The target was small ribosomal subunit protein bS6 from Halobacteroidaceae.

Target sequence: MRKYETMFILNSDLEEEATESLVEKLTGVIADNDGELVDVDEWGTKELAYEINDQKAGYYTVVNFEGTPATVNELKRNYKINDNVMRYIVLRDE

Starting antibody Fv, numbered sequentially along each chain: VH: QVQLVQSGAEVKKPGSSVKVSCKASGGTYIHVAFHWVRQAPGQGLEWIGRIKLKSGKTNYNQKFKGRATITADKSTSTAYMELSSLRSEDTAVYYCARDGDGVIYYLAYWGQGTLVTVSS VL: QIQLTQSPSSLSASVGDRVTITCSASSSVIDVYWYQQKPGKAPKAWIYYTDVLESGVPSRFSGSGSGTDYTLTISSLQPEDFATYYCQQAESIPWTFGGGTKVEIK

Predicted starting complex, target first:
């Protein structure tokens, strides 16, 4: 198990319930793939430094978790296939 | 616009410590991290560590763990880096940097640098 | 830790030349970040997310790459582009920089 930090940015046009559901889905991928959530920090909506998909704002979430390379690969796959995930980063913390 | 202003140059003897400050102005966003990066004369850039302003959580380059201590004061938006057990190899310009507004892990803003000279 | 190897370490070119700087990572990374540093000055943020130009960076600059191989390109070199360019990775701690590429104008 290694320590990771991930940030993902969701389409700010989503309704509150859809945003909550998508955050739960994406963080659930970690638990479902032999990972463990350490912290989920929802920053909320903020203005983007540049437009992503014609959006000037996005919903930011930063997650600290423990997992394996397989955990990370499945998380990245889920980010890539979801049109409401505007951008993501995964950092290996240790 | 965001500005980072660092404390002035220092001359230190081997075995002593130095503490450099970095005050941010022109921004109020709390979801930022402050980074410390050094550059020895004629050399490249070397990351020392970071502190997240909101939580106070730190990460260090293992090379400096045990000698570097990074702290921050939320109320003044000021980050500090203390390096102990100084050696001549620690002579460098020490930069603070802050990540971007919504573009984290990227050093969007840089201070002017603080020259620390370690001489016997 | 991930090492970044920049090539060349220095180059000299004429105004109007196309300049390409490479950054090679010891293992796969999602993105690299580029900084410009002029003598006696702090680095400036230049390119983030591999290919997004920082505000105020001229359009003659571009970034590209994926996996282990990344580039910064200046399509038509100008006198003000004299600087050292550094790449950076943020895939794993410690964050690391390439050794730099010094660009000199003839």
């Amino acid at each position: 198990m290694r320590k990771y930090e991930t940030m993902f940015i969701l389409n700010s046009d989503l309704e509150e319930e859809a945003t909550e559901s998508l955050v739960e889905k994406l963080t659930g991928v970690i638990a479902d793939n032999d990972g463990e959530l350490v912290d989920v920090d929802e920053w909320g909506t903020k203005e983007l430094a540049y437009e992503i998909n014609d959006q000037k704002a996005g919903y930011y979430t930063v997650v600290n978790f423990e997992g394996t390379p397989a955990t990370v690969n499945e998380l990245k796959r889920n980010y890539k296939i979801n049109d409401n995930v505007m951008r993501y980063i995964v950092l290996r913390d240790e | 616009q965001v500005q980072l202003v660092q404390s002035g140059a220092e001359v230190k003897k081997p075995g002593s410590s130095v503490k450099v400050s970095c005050k941010a102005s022109g921004g109020t966003y709390i979801h930022v991290a402050f980074h410390w990066v050094r550059q020895a004369p004629g050399q490249g850039l070397e990351w020392i560590g970071r502190i997240k302003l909101k939580s106070g959580k730190t990460n260090y380059n293992q090379k400096f763990k045990g000698r570097a201590t990074i702290t921050a004061d939320k109320s003044t938006s000021t980050a500090y880096m203390e390096l102990s057990s100084l050696r001549s190899e620690d002579t460098a310009v020490y930069y603070c940097a802050r990540d971007g507004d919504g573009v984290i892990y990227y050093l969007a803003y840089w201070g002017q640098g603080t020259l620390v000279t370690v001489s016997s | 830790q991930i090492q970044l190897t920049q090539s060349p370490s220095s180059l000299s070119a004429s105004v109007g030349d196309r300049v390409t700087i490479t950054c090679s990572a010891s293992s796969s990374v999602i993105d690299v970040y580029w900084y410009q540093q002029k003598p006696g000055k702090a680095p400036k943020a230049w390119i983030y997310y591999t290919d997004v130009l920082e505000s105020g960076v001229p359009s003659r600059f571009s970034g590209s790459g994926s996996g282990t191989d990344y580039t910064l390109t200046i399509s038509s070199l100008q006198p003000e582009d004299f600087a050292t360019y550094y790449c950076q990775q943020a895939e794993s701690i410690p964050w690391t920089f390439g050794g730099g590429t010094k660009v000199e104008i003839k």

All structures and outcomes were computed predictions, and none was confirmed by experiment.

## Step 1: VH I104P

VH Ile104, in CDR-H3, lay against target Met7 and Trp43. Its substitution by proline was predicted to boost binding, and the variant became the baseline, the design on which the next step was built. Proline kept both contacts, so the benefit may have come from stiffening the loop.

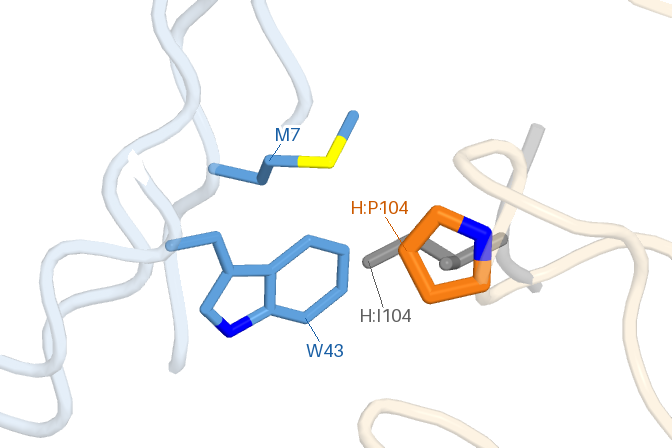
VH I104P beside target Met7 and Trp43, with the old side chain gray, the new one orange and target residues blue. Here and below, any dashes link polar atoms that lie close in one sampled model; the discussion ignores those that don't recur across predictions.

## Step 2: VH Y29V/VL W95T

VH Tyr29 in CDR-H1 touched target Trp43 and Lys46, while VL Trp95 in CDR-L3 met target Leu91. The modelled interface deteriorated, and the baseline stood. Neither replacement held a steady contact, suggesting that these smaller side chains fell short of surfaces the aromatic rings had reached.

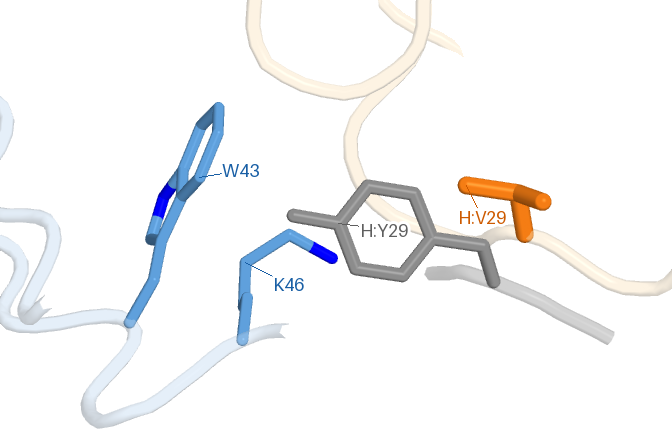
VH Y29V with target Trp43 and Lys46.

## Step 3: VH P104L/VL Y33W

VH Pro104 rested on target Met7 and Trp43, and VL Tyr33 in CDR-L1 only grazed target Ile89. The variant was predicted to bind more weakly and was set aside. Leucine kept proline's partners and tryptophan packed against Ile89, but VL Asp31 lost its salt bridge to target Arg87. That loss, or a looser CDR-H3, may have outweighed a new bridge between VH Lys57 and target Asp93.

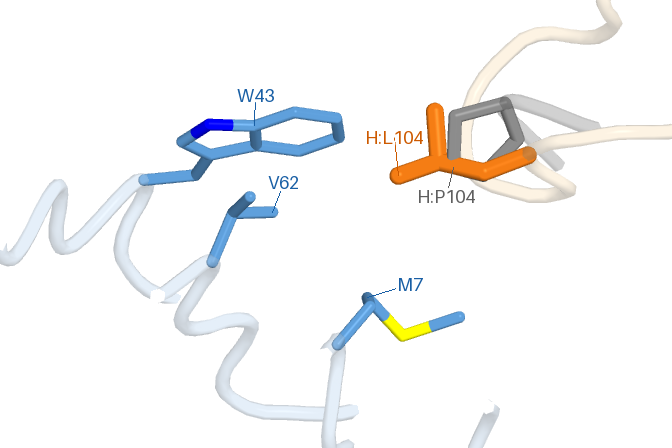
VH P104L with target Met7, Trp43 and Val62.

## Step 4: VL A90R/S92A

In CDR-L3, VL Ala90 brushed target Ile89 and Leu91, and VL Ser92 lay against target Arg92. Predicted binding was essentially unchanged, so the baseline stayed. The new arginine leaned on Ile89, and the new alanine still met Arg92. Gains, including a backbone hydrogen bond from VL Ile93 to target Glu94, perhaps offset losses such as the bridge from VL Asp31 to target Arg87.

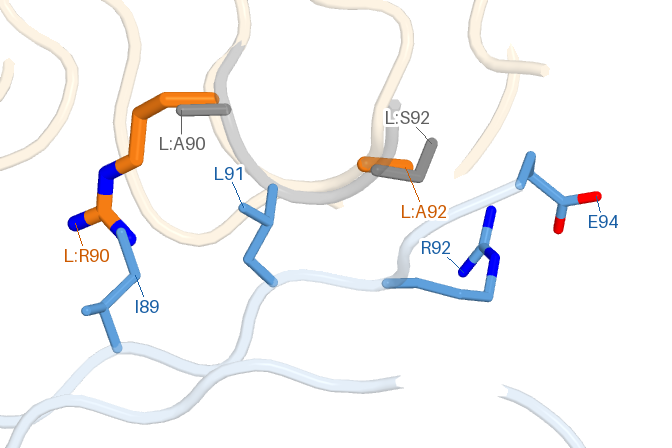
VL A90R/S92A with target Ile89, Leu91, Arg92 and Glu94.

## Step 5: VH H31F/R50Q

VH His31 in CDR-H1 both packed against and hydrogen-bonded to target Trp43, while VH Arg50 in CDR-H2 formed a salt bridge with target Glu5. The pair of substitutions was predicted to destabilize the complex greatly and was dropped. The antibody could not be placed reliably, leaving its contacts unknown. Phenylalanine lacks histidine's polar nitrogens and glutamine lacks arginine's charge, and either loss might have mattered.

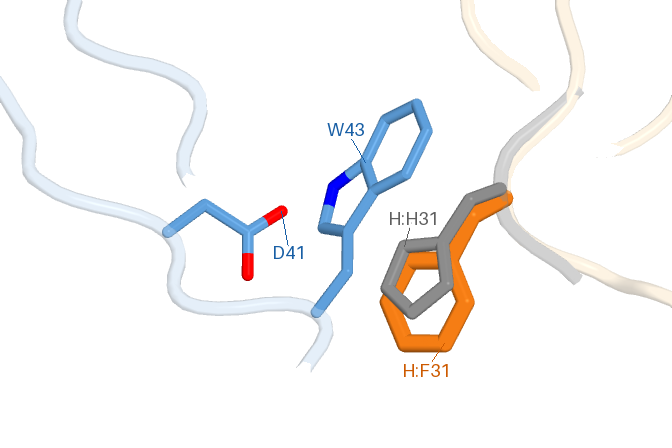
VH H31F, overlaid on the baseline's pose, with target Asp41 and Trp43.

## Step 6: VL I30D/E91N

VL Ile30 in CDR-L1 touched target Tyr88. VL Glu91 in CDR-L3 formed a salt bridge with target Lys76 and a backbone hydrogen bond with target Arg92. The modelled interface improved, and both substitutions entered the baseline.

Asparagine kept the backbone bond without the bridge, and aspartate made only glancing contact with target Lys76, Ile89 and Val90. VH Tyr105 gained packing against target Met7 and Leu91. Relocating the negative charge near Lys76 may have helped, but the local contacts did not clearly explain the result.

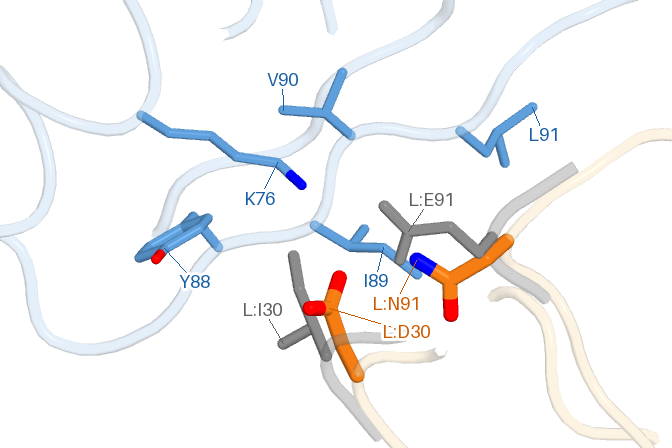
VL I30D/E91N with target Lys76, Tyr88, Ile89 and Val90.

## Step 7: VH H31W/VL N91Y

VH His31 engaged target Trp43, and VL Asn91 bonded through its backbone to target Arg92. With large aromatics at both positions, the antibody was predicted to bind far more weakly, and the baseline was retained. No dependable arrangement of the complex emerged. Excess bulk at either site was a plausible cause.

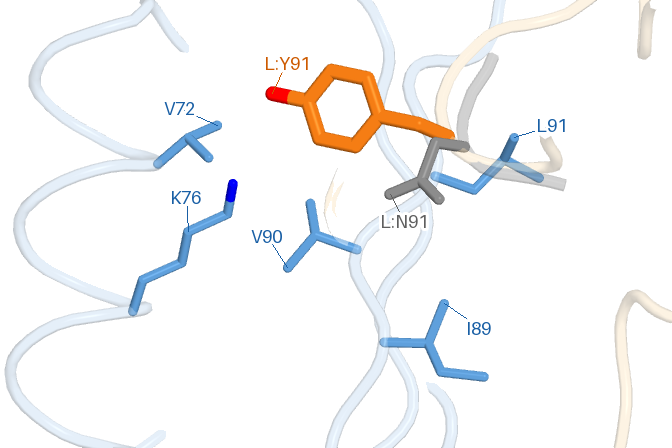
VL N91Y with target Val72, Lys76, Ile89 and Val90.

## Step 8: VL V52I/N91E

VL Val52 in CDR-L2 sat against target Tyr50, a loop residue, while VL Asn91 held its backbone bond to target Arg92. The modelled interface fared about the same, and neither substitution was kept. Isoleucine still met Tyr50, and glutamate restored the bridge to target Lys76. Losses elsewhere, including a bridge from VH Lys54 to target Asp41, may have cancelled any benefit.

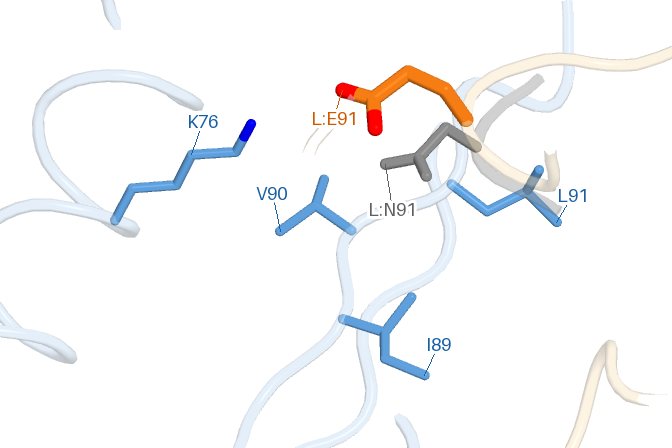
VL N91E with target Lys76, Ile89, Val90 and Leu91.

## Step 9: VL Y49W

VL Tyr49 in CDR-L2 leaned on target Arg87. Tryptophan here was predicted to stabilize the complex and joined the baseline. It reached target Ile9 and Tyr50 as well as Arg87, so its broader ring probably covered this patch of strand and loop more fully. VL Asp30 and Asn91 also settled against target Ile89, and the aspartate hydrogen-bonded to the backbone of target Val90.

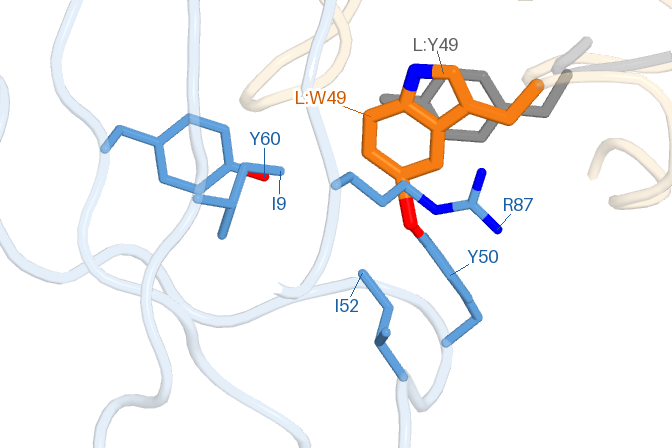
VL Y49W with target Ile9, Tyr50 and Arg87.

## Step 10: VH H31Y/VL W49Y

VH His31 was hydrogen-bonded to target Trp43, and VL Trp49 spanned target Ile9, Tyr50 and Arg87. The modelled interface deteriorated sharply, leaving the baseline in place. VH Tyr31 touched target Trp43 and Lys46 but made no hydrogen bond, while VL Tyr49 exchanged target Ile9 for Ile89. Both the missing bond and the smaller VL ring could have contributed.

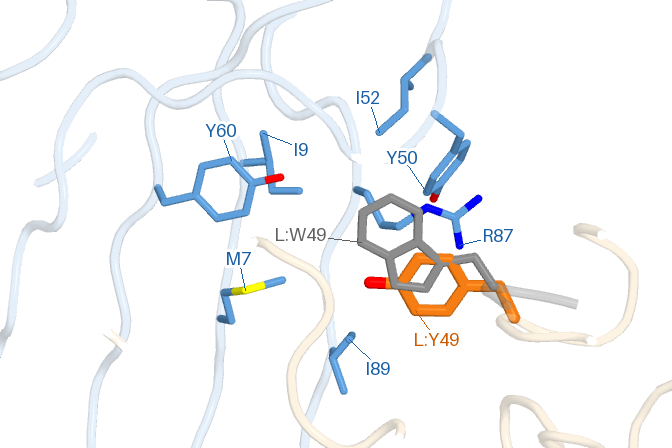
VL W49Y with target Ile9, Tyr50, Arg87 and Ile89.

## Step 11: VL V52I/W95F

VL Val52 contacted target Tyr50, whereas VL Trp95 by now only skimmed target Leu91. The variant was predicted to bind more tightly and became the baseline. Isoleucine stayed on Tyr50, and both VL Phe95 and VL Ile93 packed against Leu91. The more compact ring may have fitted that leucine better, although neither substitution was tested alone.

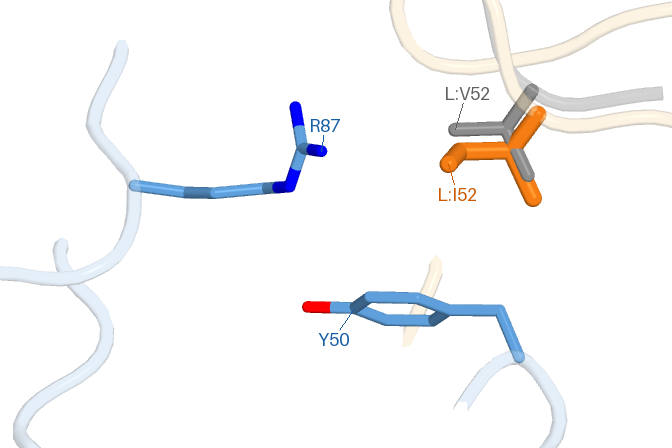
VL V52I with target Tyr50 and Arg87.

## Step 12: VL W49Y

VL Trp49, still covering target Ile9, Tyr50 and Arg87, was this time the only residue changed. Tyrosine was predicted to diminish binding and was not adopted. It again met target Ile89 in place of Ile9, supporting the inference that tryptophan's reach mattered. The steeper decline in step 10, though from a different baseline, suggested that VH H31Y had carried its own cost.

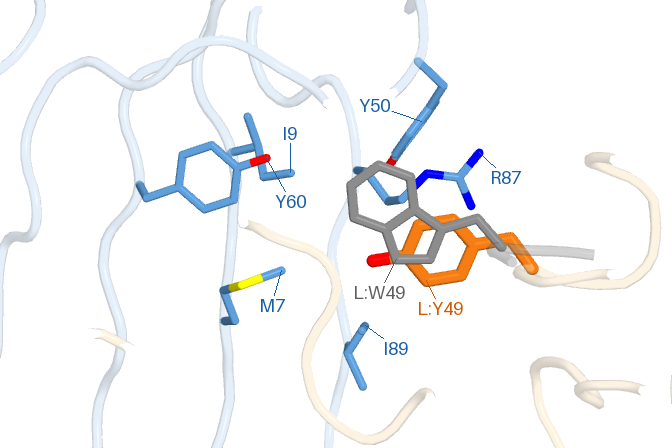
VL W49Y with target Met7, Ile9, Tyr50, Arg87 and Ile89.

## Step 13: VH G102P/Y105R

In CDR-H3, the backbone of VH Gly102 hydrogen-bonded to target Tyr60. VH Tyr105 hydrogen-bonded to target Glu5 and nestled among Glu5, Met7, Ile89 and Leu91. Together the substitutions were predicted to destabilize the complex severely, and both were discarded.

Proline, which has no backbone NH, touched Tyr60 without the bond. Arginine formed a salt bridge with Glu5 but lost Met7, and VH Arg50 lost its own bridge to Glu5. The new charge thus seemed to displace an existing pairing while giving up aromatic packing.

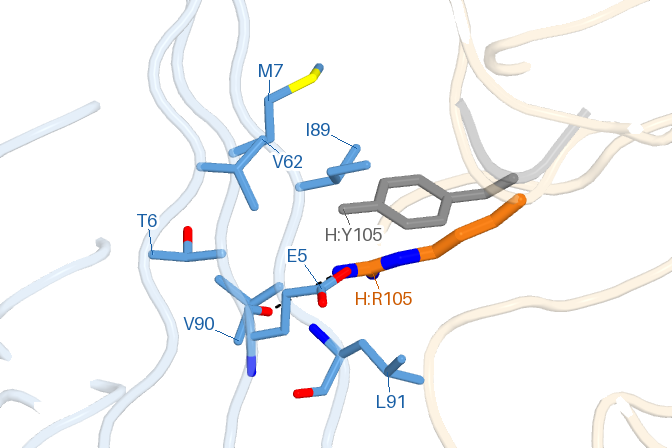
VH Y105R with target Glu5, Met7, Ile89 and Leu91.

## Step 14: VL N91W

VL Asn91 lay against target Ile89 and hydrogen-bonded to the backbones of target Val90 and Arg92. The tryptophan variant was predicted to bind more weakly, so asparagine remained. Only the Arg92 bond survived at this position, and CDR-H3 lost some packing. A bulky ring probably suited the edge of this strand less well than a compact polar group.

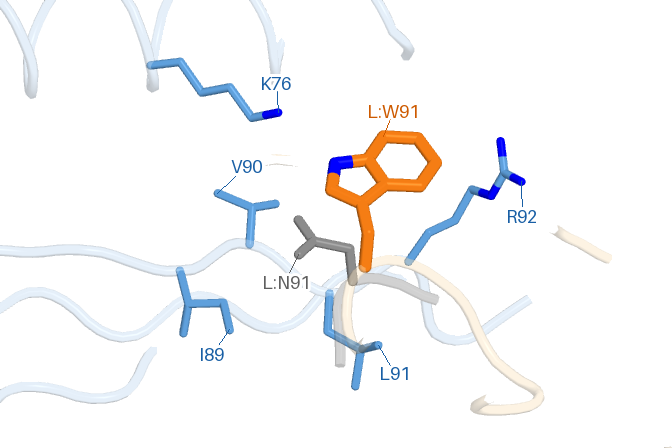
VL N91W with target Lys76, Ile89, Val90 and Arg92.

## Step 15: VH H31L/VL D30Y

VH His31 bonded to target Trp43. VL Asp30 formed a salt bridge with target Lys76, touched Ile89 and hydrogen-bonded to the Val90 backbone. The substitutions were predicted to diminish binding greatly and were not carried forward.

Leucine met Trp43 without a hydrogen bond. Tyrosine spread over target Tyr88, Ile89 and Val90 and hydrogen-bonded to Lys76, but gave up the bridge and the Val90 bond. Added packing apparently could not make up for the lost polar interactions.

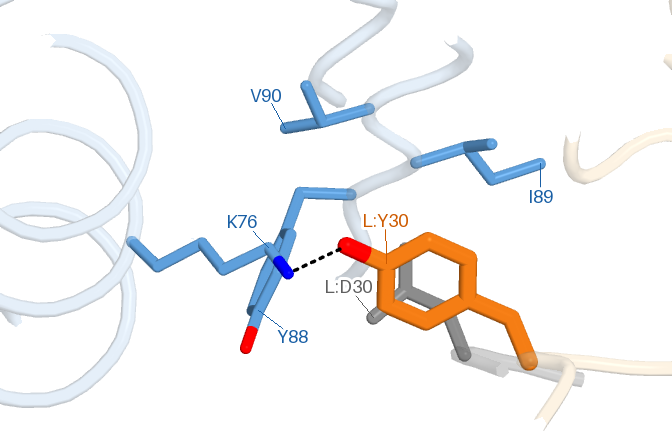
VL D30Y with target Lys76, Tyr88, Ile89 and Val90.

## The final design

The best design came from step 11 and carried VH I104P with VL I30D/Y49W/V52I/E91N/W95F. It was predicted to bind far more tightly than the starting antibody.

Final sequence: VH: QVQLVQSGAEVKKPGSSVKVSCKASGGTYIHVAFHWVRQAPGQGLEWIGRIKLKSGKTNYNQKFKGRATITADKSTSTAYMELSSLRSEDTAVYYCARDGDGVPYYLAYWGQGTLVTVSS VL: QIQLTQSPSSLSASVGDRVTITCSASSSVDDVYWYQQKPGKAPKAWIYWTDILESGVPSRFSGSGSGTDYTLTISSLQPEDFATYYCQQANSIPFTFGGGTKVEIK

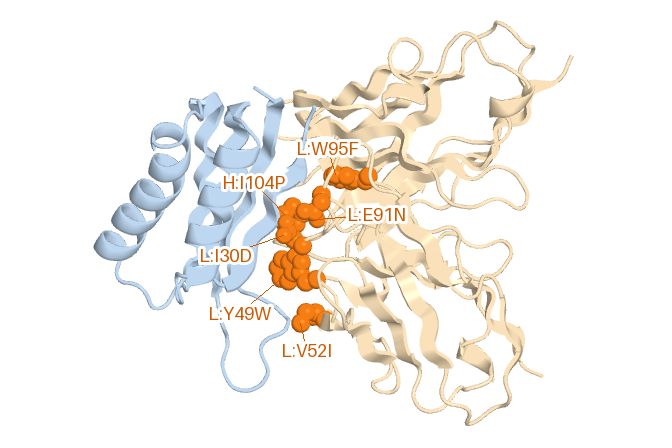
The whole final complex, with the target pale blue, the antibody pale orange and side chains that differ from the start as orange spheres.

The predictions favored a binder that covered the nonpolar side chains of the target's strands with well-fitted rings. VH Pro104 lay on target Met7 and Trp43, VH Tyr105 on Met7, Ile89 and Leu91, and VL Trp49 across Ile9, Arg87 and the loop residue Tyr50. Single substitutions supported the proline and the tryptophan, whereas VL Ile52 and Phe95 were favored as a pair.

Around this core, the preferred side chains were polar: VH His31 for target Trp43, positive VH Arg50 and Lys52 for target Glu5, and compact VL Asp30 and Asn91 for target Lys76 and the backbone from Val90 to Arg92.

The predictions argued against tyrosine at VL 49, bulky aromatics at VL 91, small side chains at both VH 29 and VL 95, and VH G102P/Y105R. They also favored leaving VH His31 alone: every variant that replaced it was predicted to bind far more weakly, although each carried a second substitution.